The starting design is a nanobody that lies against FtsH, an ATP-dependent zinc metalloprotease from Enterobacteriaceae, using its framework as well as its CDRs. All structures and binding outcomes here come from computation, not from experiment. Residues are numbered sequentially along each chain, not by an antibody scheme.

Target: MASESNGRKVDYSTFLQEVNNDQVREARINGREINVTKKDSNRYTTYIPVQDPKLLDNLLTKNVKVVGEPPEEPLEHHHHHH

Starting nanobody: QVQLVESGGGLVQAGGSLRLSCAASGRTSDVQYLGWFRQAPGKEREIVGAIKWNSGKAYYADSVRGRVTISRDYAQNTVYLQMNSLKPEDTAVYYCAAFILDPSSGGEQPGLKFYWGQGTQVTVSS

Predicted complex (target, then binder):
């Protein structure tokens, strides 16, 4: 039976532990959702249960590649505001 | 509901320096980090570095280690990216980003959200 690598959810404390153990290659952040790719190529989703002021500190200290999700297409043009 | 305005992009020769600025306005009280991402053609928008807003401590991606410095002007809600020893592979659109707790009152759970500026082009010629 195949594992659900793309739909698998892992608790946030386990994600942080794996970051600290140098097991995480990439974290794709969109709101509270983090799509994680491990160095062994396994992937999972985790969620930030509350605001974590040390999230980026931990990721960047461990050289995790951080990817931001692009914004949605705007409904109208942006104007210059000066 | 934060607005980010980048400035300082342009054309620079390899080995040169460039300083980018990002001014934040609007609802800035929930900002946890301000930072810089860059996106080269055909690549993902990847972090360059970020500064923790309240402490001023900065963090950098390994790809730019030793060549960039992020600083802030807390009173003016402005973050800067000083880039030195620029290489052609640093050519990209550079985006300012704010990482903000979204206090959704419409039923969504709170979460860290990226708010993006419009980007500023940096082109490093060889």
């Amino acid at each position: 039976m195949a594992s659900e690598s793309n739909g698998r959810k892992v608790d946030y404390s386990t994600f942080l532990q794996e970051v600290n153990n140098d097991q995480v290659r990439e974290a794709r952040i969109n709101g509270r959702e983090i799509n994680v790719t491990k160095k062994d190529s396994n992937r999972y989703t985790t969620y930030i249960p509350v605001q974590d002021p040390k999230l980026l500190d931990n990721l960047l200290t461990k050289n995790v590649k951080v990817v931001g999700e692009p914004p949605e297409e705007p409904l109208e043009h942006h104007h210059h505001h000066h | 509901q934060v607005q980010l305005v980048e400035s300082g992009g342009g054309l620079v020769q390899a080995g040169g320096s460039l300083r980018l600025s990002c001014a934040a306005s609007g609802r800035t009280s929930d900002v946890q980090y301000l930072g810089w991402f860059r996106q080269a053609p055909g690549k993902e928008r990847e972090i360059v570095g970020a500064i923790k807003w309240n402490s001023g401590k900065a963090y950098y991606a390994d790809s730019v280690r030793g060549r960039v410095t992020i600083s802030r002007d807390y009173a003016q809600n402005t973050v800067y990216l000083q880039m030195n020893s620029l290489k052609p592979e640093d050519t990209a659109v550079y985006y300012c980003a704010a990482f903000i707790l979204d206090p959704s009152s419409g039923g969504e759970q709170p979460g860290l959200k990226f708010y993006w500026g419009q980007g500023t082009q940096v082109t490093v010629s060889s």

Framework residues Arg45 and Ile47 form backbone hydrogen bonds with target Gly68 and Val66, while the binder's Glu44 and Glu46 pair with target Arg28 and Lys65. From the CDRs, Tyr33, Lys52, Tyr59 and Phe99 gather around the short target helix bearing Leu56 and Asp57. Other CDR3 residues reach target Ile29, Arg32 and Gln51. Each variant is compared with the reference, the best design so far.

## Variant 1: L101W, P110A, F114V

In CDR3, Leu101 rests on target Gln51, Pro110 grazes target Arg32, and Phe114 lies against target Ile29 and Gly68. The triple mutant is predicted to bind more tightly and becomes the reference. Trp101 spreads across target Ile48, Val50 and Gln51, while Ala110 and Val114 make only light contact. The indole's wider nonpolar coverage may explain the gain, though no mutation is tested alone.

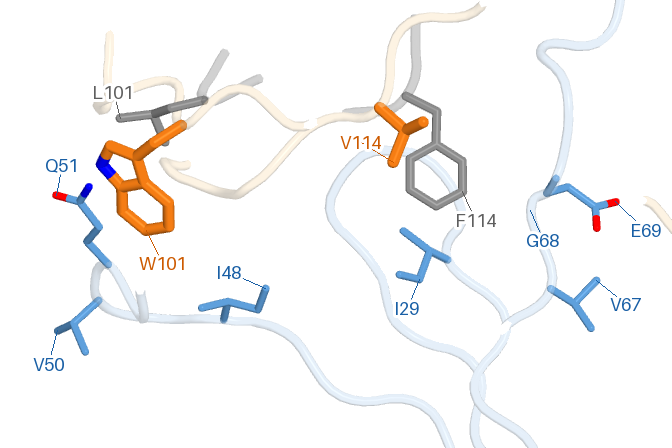
L101W and F114V near target Ile29, Ile48, Val50 and Gln51, with old side chains gray, new ones orange and target residues blue. Dashes in these pictures mark polar contacts in a single prediction; the text follows the consensus of the predictions, so the two can differ.

## Variant 2: A50L, F99N, L112M

Ala50 in CDR2 just reaches target Leu56. In CDR3, Phe99 contacts target Ile29 and Leu56, and Leu112 contacts target Ile48. This combination is predicted to be strongly deleterious and is dropped. The model cannot place the variant reliably, so its contacts are unknown. Crowding at position 50 or a polar amide against the hydrophobic patch could each contribute.

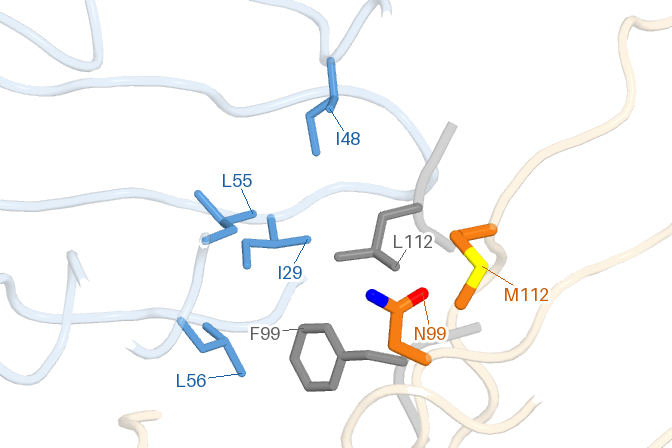
L112M and F99N laid onto the earlier pose, with target Ile29, Ile48, Leu55 and Leu56.

## Variant 3: E108R

Glu108 in CDR3 forms a salt bridge with target Arg32. Reversing its charge is expected to help, and the mutation is kept. Arg108 has no lasting target contact, but the binder's Trp101 now leans on Arg32, and its Tyr33 and Lys52 pack against target Asp57. Releasing Arg32 may let it settle against the indole, although the contacts do not establish this.

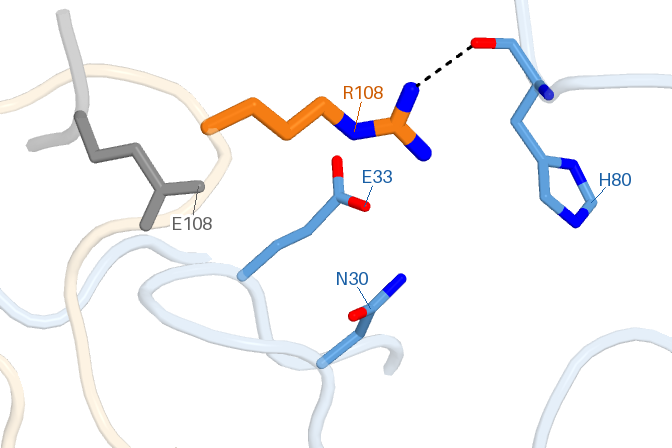
E108R, with the old binder laid onto the new pose, near target Asn30, Glu33 and His80.

## Variant 4: Q109G

Gln109 in CDR3 has no persistent target contact in the reference. With glycine here, the design is a much poorer predicted binder, and Gln109 stays. Gly109 makes no steady contact either, while the binder's Trp101 loses target Arg32 and its Ile47 loses target Leu56. Direct contacts do not explain the drop; glycine may make the loop too flexible.

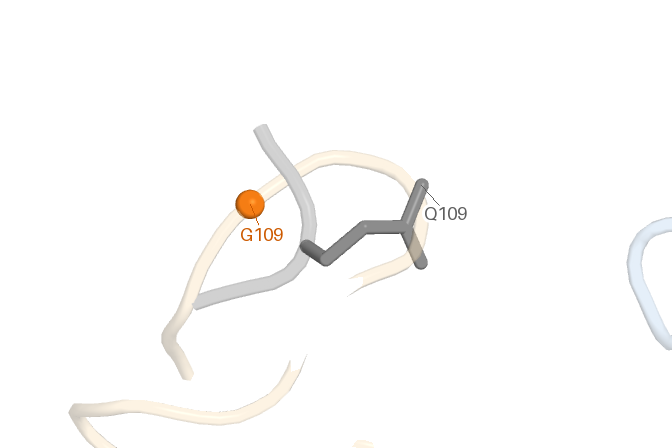
Q109G, with no target residue close enough to be drawn.

## Variant 5: G111V

Gly111 in CDR3 brushes target Gly31 and Arg32. Valine is expected to hurt and is not adopted. It touches the same pair just as lightly, while the binder's Trp101 exchanges target Arg32 and Val50 for Asp52. A branched side chain probably alters the loop's shape and shifts the tryptophan.

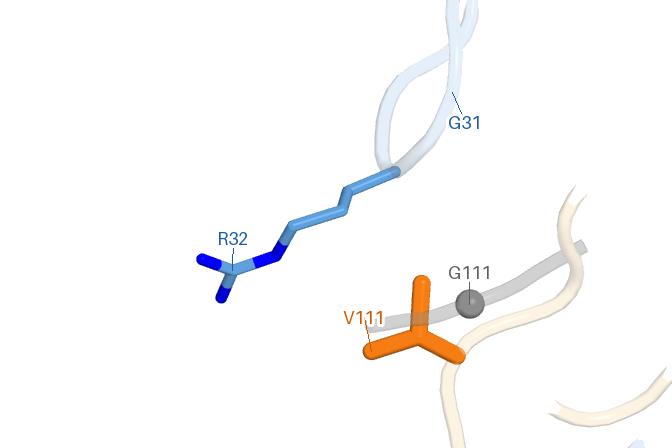
G111V beside target Gly31 and Arg32.

## Variant 6: Y33D

Tyr33 in CDR1 lies on target Leu56 and Asp57, hydrogen bonding to Asp57 and to the backbone of Pro53 and Leu56. The mutation is predicted to be beneficial and joins the reference. Asp33 retains only the packing on Leu56. However, the binder's Gln32 now bonds to target Gln51 and touches Pro53, and its Lys57 forms a salt bridge with target Asp57. Removing the bulky ring seems to let these neighbors engage.

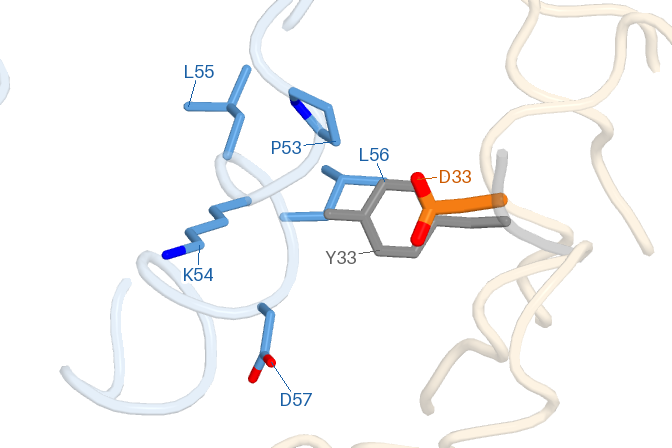
Y33D near target Pro53, Leu56 and Asp57.

## Variant 7: Q32H

The binder's Gln32, in CDR1, hydrogen bonds to target Gln51 and rests on Pro53. Histidine is predicted to make binding far weaker, so glutamine remains. His32 holds no steady target contact, and the binder's Lys52 stops packing on target Asp57. A rigid imidazole probably cannot place its polar atoms where the flexible amide does.

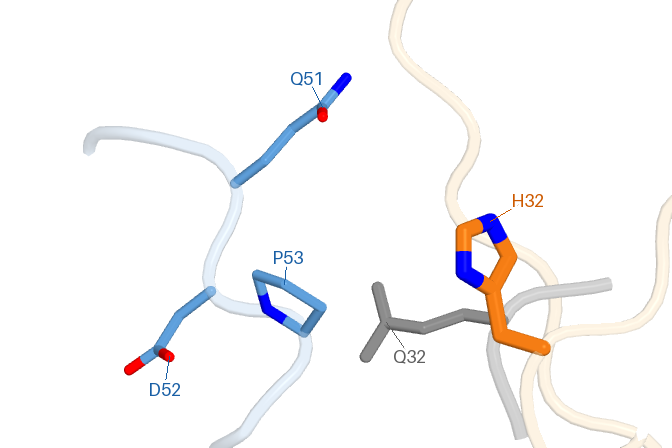
Q32H beside target Gln51, Asp52 and Pro53.

## Variant 8: Y59H, A110I, G111D

Tyr59 in CDR2 covers target Leu56, Asp57 and Leu60, while Ala110 and Gly111 in CDR3 sit lightly against target Arg32, Gly111 also skimming Gly31. The result is a poorer predicted binder and is set aside. His59 misses Leu56, the two new CDR3 residues only graze Arg32, and the salt bridge from binder Lys57 to target Asp57 disappears. The binder's Asp33 also comes close to that like-charged aspartate. These changes may all contribute, and none can be singled out.

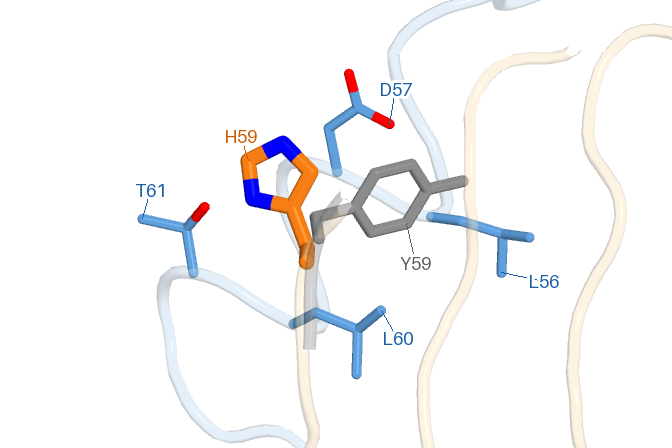
Y59H against target Leu56, Asp57, Leu60 and Thr61.

## Variant 9: K52S, Y59P, F99Y

Lys52 in CDR2 forms a salt bridge with target Asp57 and bonds to the backbone of Pro53. The binder's Tyr59 lies on target Leu56, Asp57 and Leu60, and its Phe99 on Ile29 and Leu56. Together the mutations are expected to help, and all three carry forward.

Ser52 has no stable target contact, Pro59 keeps Asp57 and Leu60, and Tyr99 keeps Leu56. The binder's Lys57 now packs on target Asp57, and framework Arg65 bonds to target Asn63 and the Leu60 backbone. Smaller CDR2 side chains may let the helix seat better, but the credit belongs to the set.

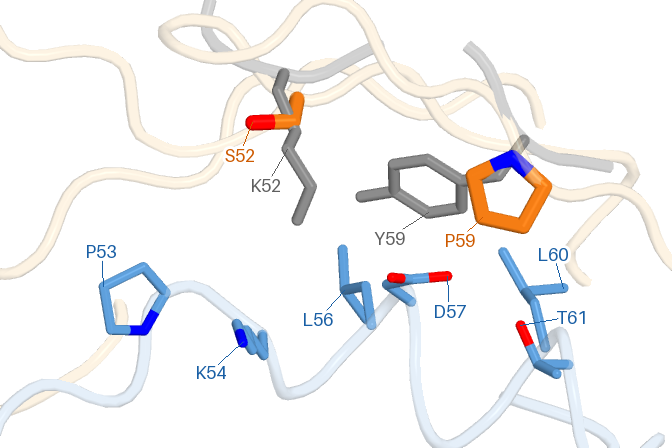
Y59P and K52S near target Pro53, Leu56, Asp57 and Leu60.

## Variant 10: A50V

The binder's Ala50 sits at the edge of contact with target Leu56 and Leu60. Valine is expected to hurt badly and is rejected. It packs against both leucines, but framework Arg45 loses target Pro70. The space probably suits only a small residue, with extra bulk nudging the partners out of position. That would also fit the earlier variant containing A50L.

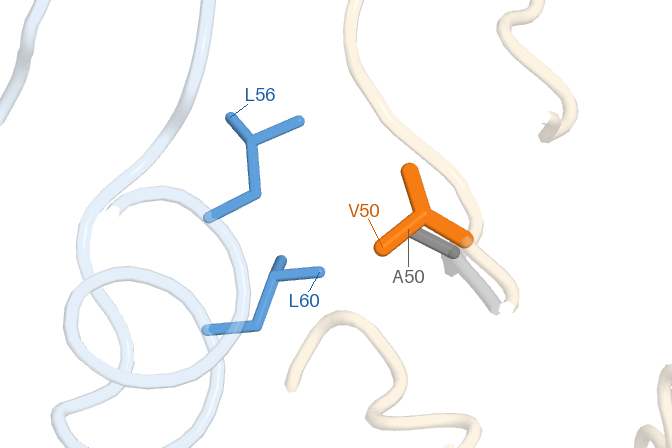
A50V facing target Leu56 and Leu60.

## Variant 11: Q32L

In the current reference, the binder's Gln32 bonds to target Gln51 and the Asp52 backbone and touches Pro53. The leucine variant is predicted to bind more weakly and is not kept. Leu32 merely rests on Gln51. It is similar to glutamine in size but cannot make either hydrogen bond, which likely accounts for the loss.

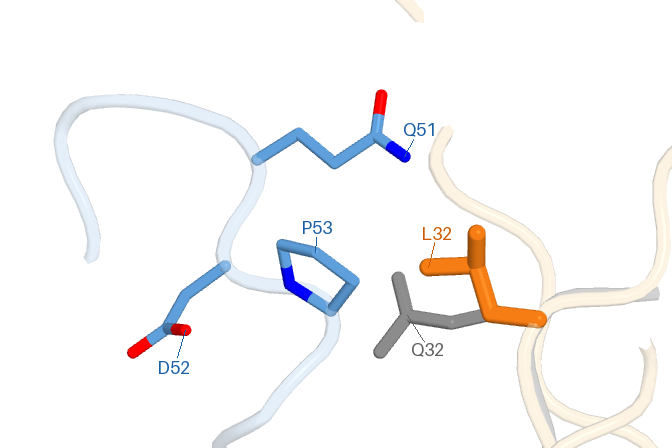
Q32L beside target Gln51, Asp52 and Pro53.

## Variant 12: Q32A, A110P, G111V

The binder's Gln32 engages target Gln51 through Pro53, its Ala110 shares a backbone hydrogen bond with target Arg32, and its Gly111 skims target Gly31 and Arg32. Changing all three is predicted to be deleterious, leaving the reference as it is. Ala32 makes no steady contact, Pro110 lies on target Ile48, Pro49 and Val50 without the backbone bond, and Val111 presses on Gly31. As with G111V alone, Trp101 loses target Arg32 and Val50, so a distorted loop may add to the cost of removing the amide.

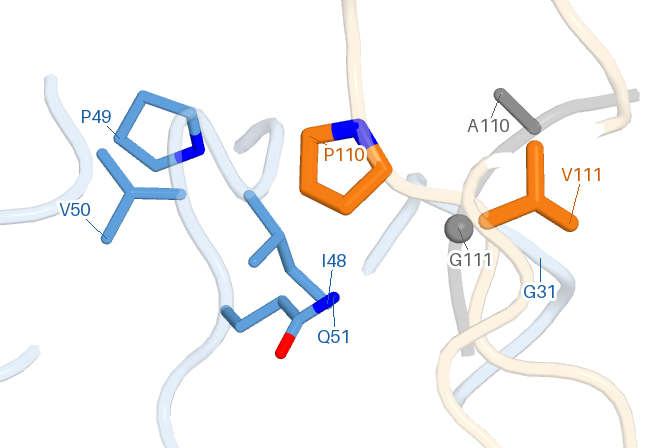
A110P and G111V, with the old binder laid onto the new pose, near target Gly31, Ile48, Pro49 and Val50.

## Variant 13: Q32R

This mutation replaces the CDR1 amide that contacts target Gln51, Asp52 and Pro53. It yields a far poorer predicted binder and is discarded. The new arginine still bonds to Gln51 but misses the other two, and CDR3 loses contacts with target Ile29, Gly31 and Arg32. One hydrogen bond appears insufficient, and the longer, charged side chain may disturb the wider fit.

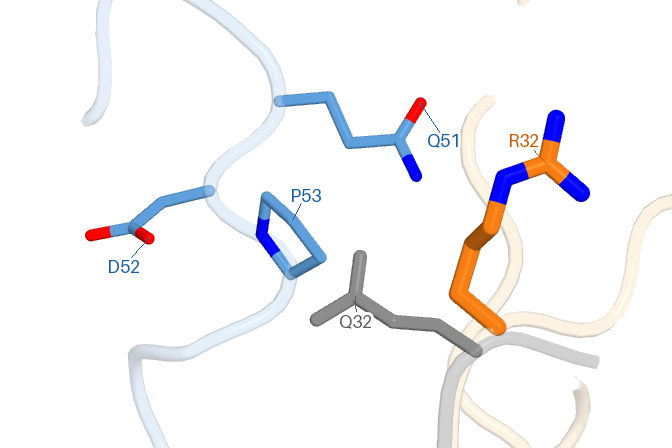
Q32R beside target Gln51, Asp52 and Pro53.

## Variant 14: G111D

The binder's Gly111 lies lightly against target Gly31 and Arg32. Aspartate is predicted to be deleterious, and glycine is retained. Asp111 forms no salt bridge with Arg32, and the neighboring Leu112 loses both target Ile29 and its backbone bond to Gly31. The binder's Gln32 also loses its bond to target Gln51. The added side chain again seems to displace the loop.

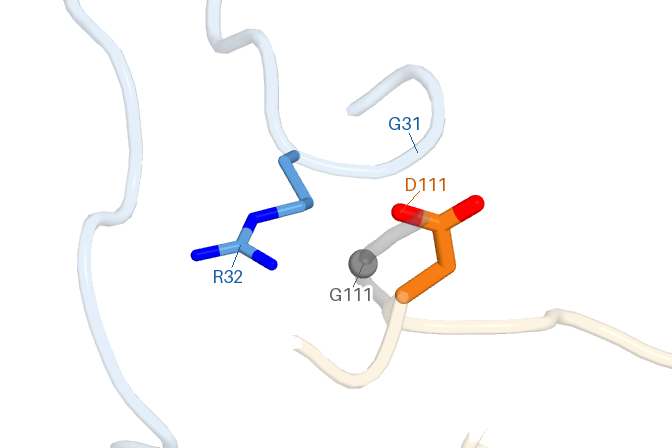
G111D beside target Gly31 and Arg32.

## Variant 15: G111E

Here a longer acid replaces the same CDR3 glycine next to target Gly31 and Arg32. Binding is predicted to be much weaker, so the reference stands. Glu111 packs on both residues without forming a salt bridge, and the binder's Trp101 loses Arg32. With valine, aspartate and glutamate all unfavorable, the loop probably needs glycine's small size or backbone freedom.

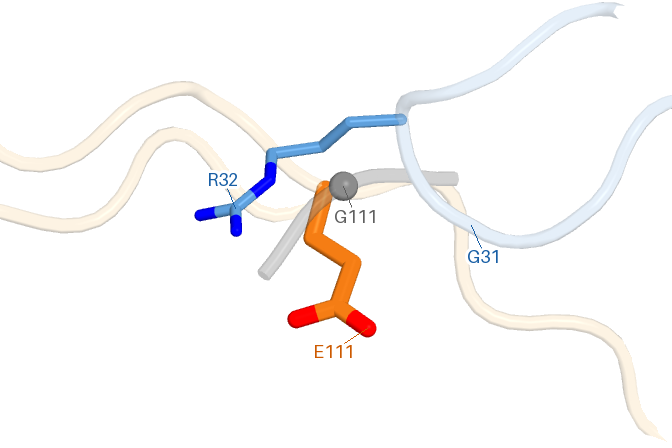
G111E beside target Gly31 and Arg32.

## Variant 16: P59S

Pro59 in CDR2 rests on target Asp57 and Leu60. The mutation is predicted to be neutral, and proline stays. Ser59 keeps the Leu60 contact and trades packing on Asp57 for a hydrogen bond to it. The two interactions appear to be worth about the same.

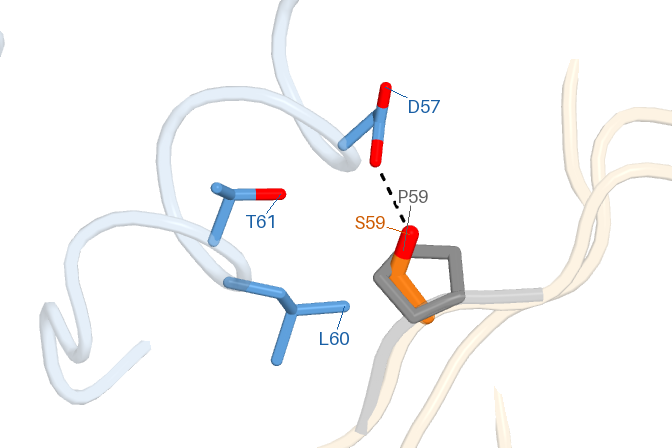
P59S near target Asp57, Leu60 and Thr61.

## Variant 17: L112A

Leu112 in CDR3 packs on target Ile29 and shares a backbone hydrogen bond with Gly31. Shortening it is expected to hurt, and the change is not taken up. Ala112 lies against target Gly31 and Arg32 with neither original interaction, and the binder's Tyr99 moves from target Leu56 to Gly31. Leucine likely serves as a hydrophobic anchor that keeps CDR3 aligned.

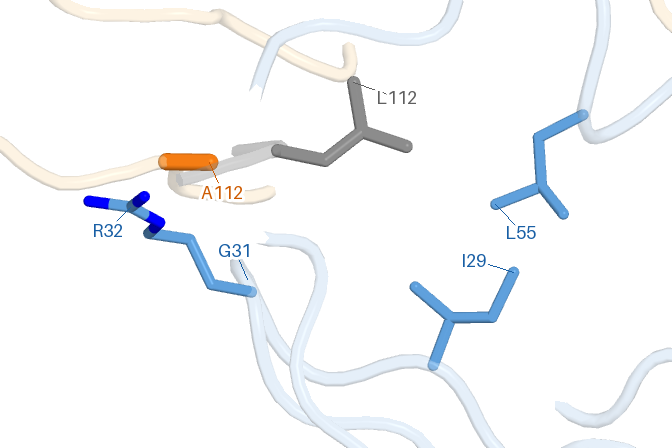
L112A near target Ile29, Gly31, Arg32 and Leu55.

## Variant 18: L112R

Arginine replaces the binder leucine that holds target Ile29 and Gly31. This variant is predicted to bind far more weakly and is also left behind. Arg112 bonds to the Gly31 backbone and lies against target Arg32, giving up Ile29, while CDR1 loses contacts with target Asp52, Pro53 and Leu56. The missing nonpolar anchor is a likely cause, perhaps compounded by two adjacent positive charges.

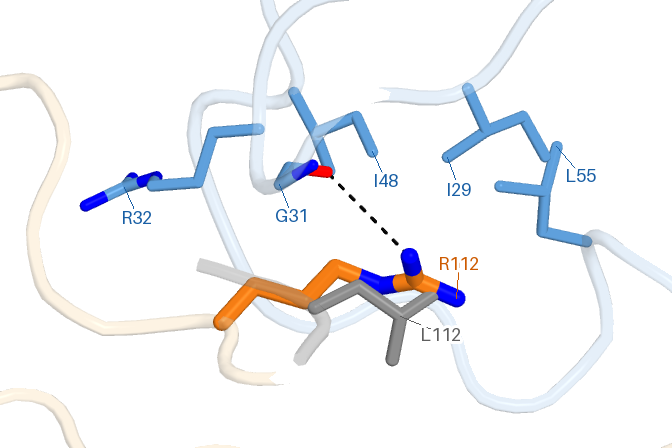
L112R near target Ile29, Gly31, Arg32 and Ile48.

## The resulting design

Variant 9 is the best overall, carrying Y33D, K52S, Y59P, F99Y, L101W, E108R, P110A and F114V. It is predicted to bind far more tightly than the starting design, and its interface is modelled with confidence.

Final nanobody: QVQLVESGGGLVQAGGSLRLSCAASGRTSDVQDLGWFRQAPGKEREIVGAISWNSGKAPYADSVRGRVTISRDYAQNTVYLQMNSLKPEDTAVYYCAAYIWDPSSGGRQAGLKVYWGQGTQVTVSS

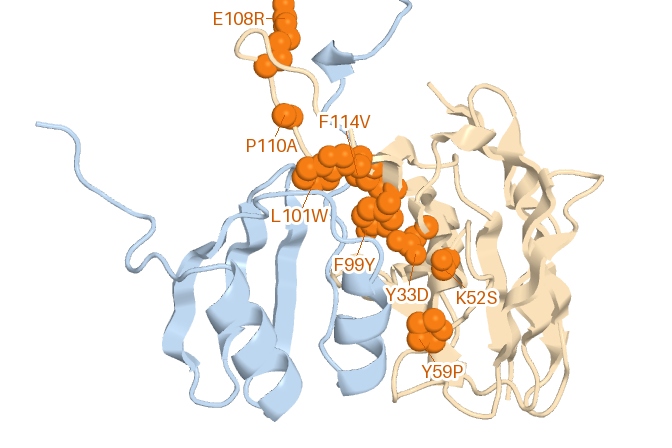
The whole final complex, with the target pale blue, the binder pale orange and side chains that differ from the start as orange spheres.

## What this target wants

The predictions favor nonpolar contacts held in place by well-positioned hydrogen bonds. In CDR3, that means leucine at 112 against target Ile29, with backbone bonds from binder positions 110 and 112 to target Arg32 and Gly31. The best design also sets Trp101 across target Arg32, Ile48, Val50 and Gln51, and Tyr99 on target Leu56, although both arrived with other mutations. The framework supplies backbone bonds to target Val66 and Gly68 and salt bridges to Arg28 and Lys65; these framework positions were never varied.

In CDR1, the predictions favor glutamine at 32 for target Gln51 and the Asp52 backbone, and aspartate over tyrosine at 33. Facing the target helix, they favor alanine at binder position 50 and accept proline or serine at 59, while the binder's Lys57 pairs with target Asp57.

The changes to avoid are added bulk at binder positions 50 and 111, a shortened or positively charged residue at 112, glycine at 109, and the tested replacements for Gln32. Acids aimed at target Arg32 bring no predicted benefit at 111, and arginine is preferred to glutamate at 108. An added contact is worth little in these models if it unseats the ones around it.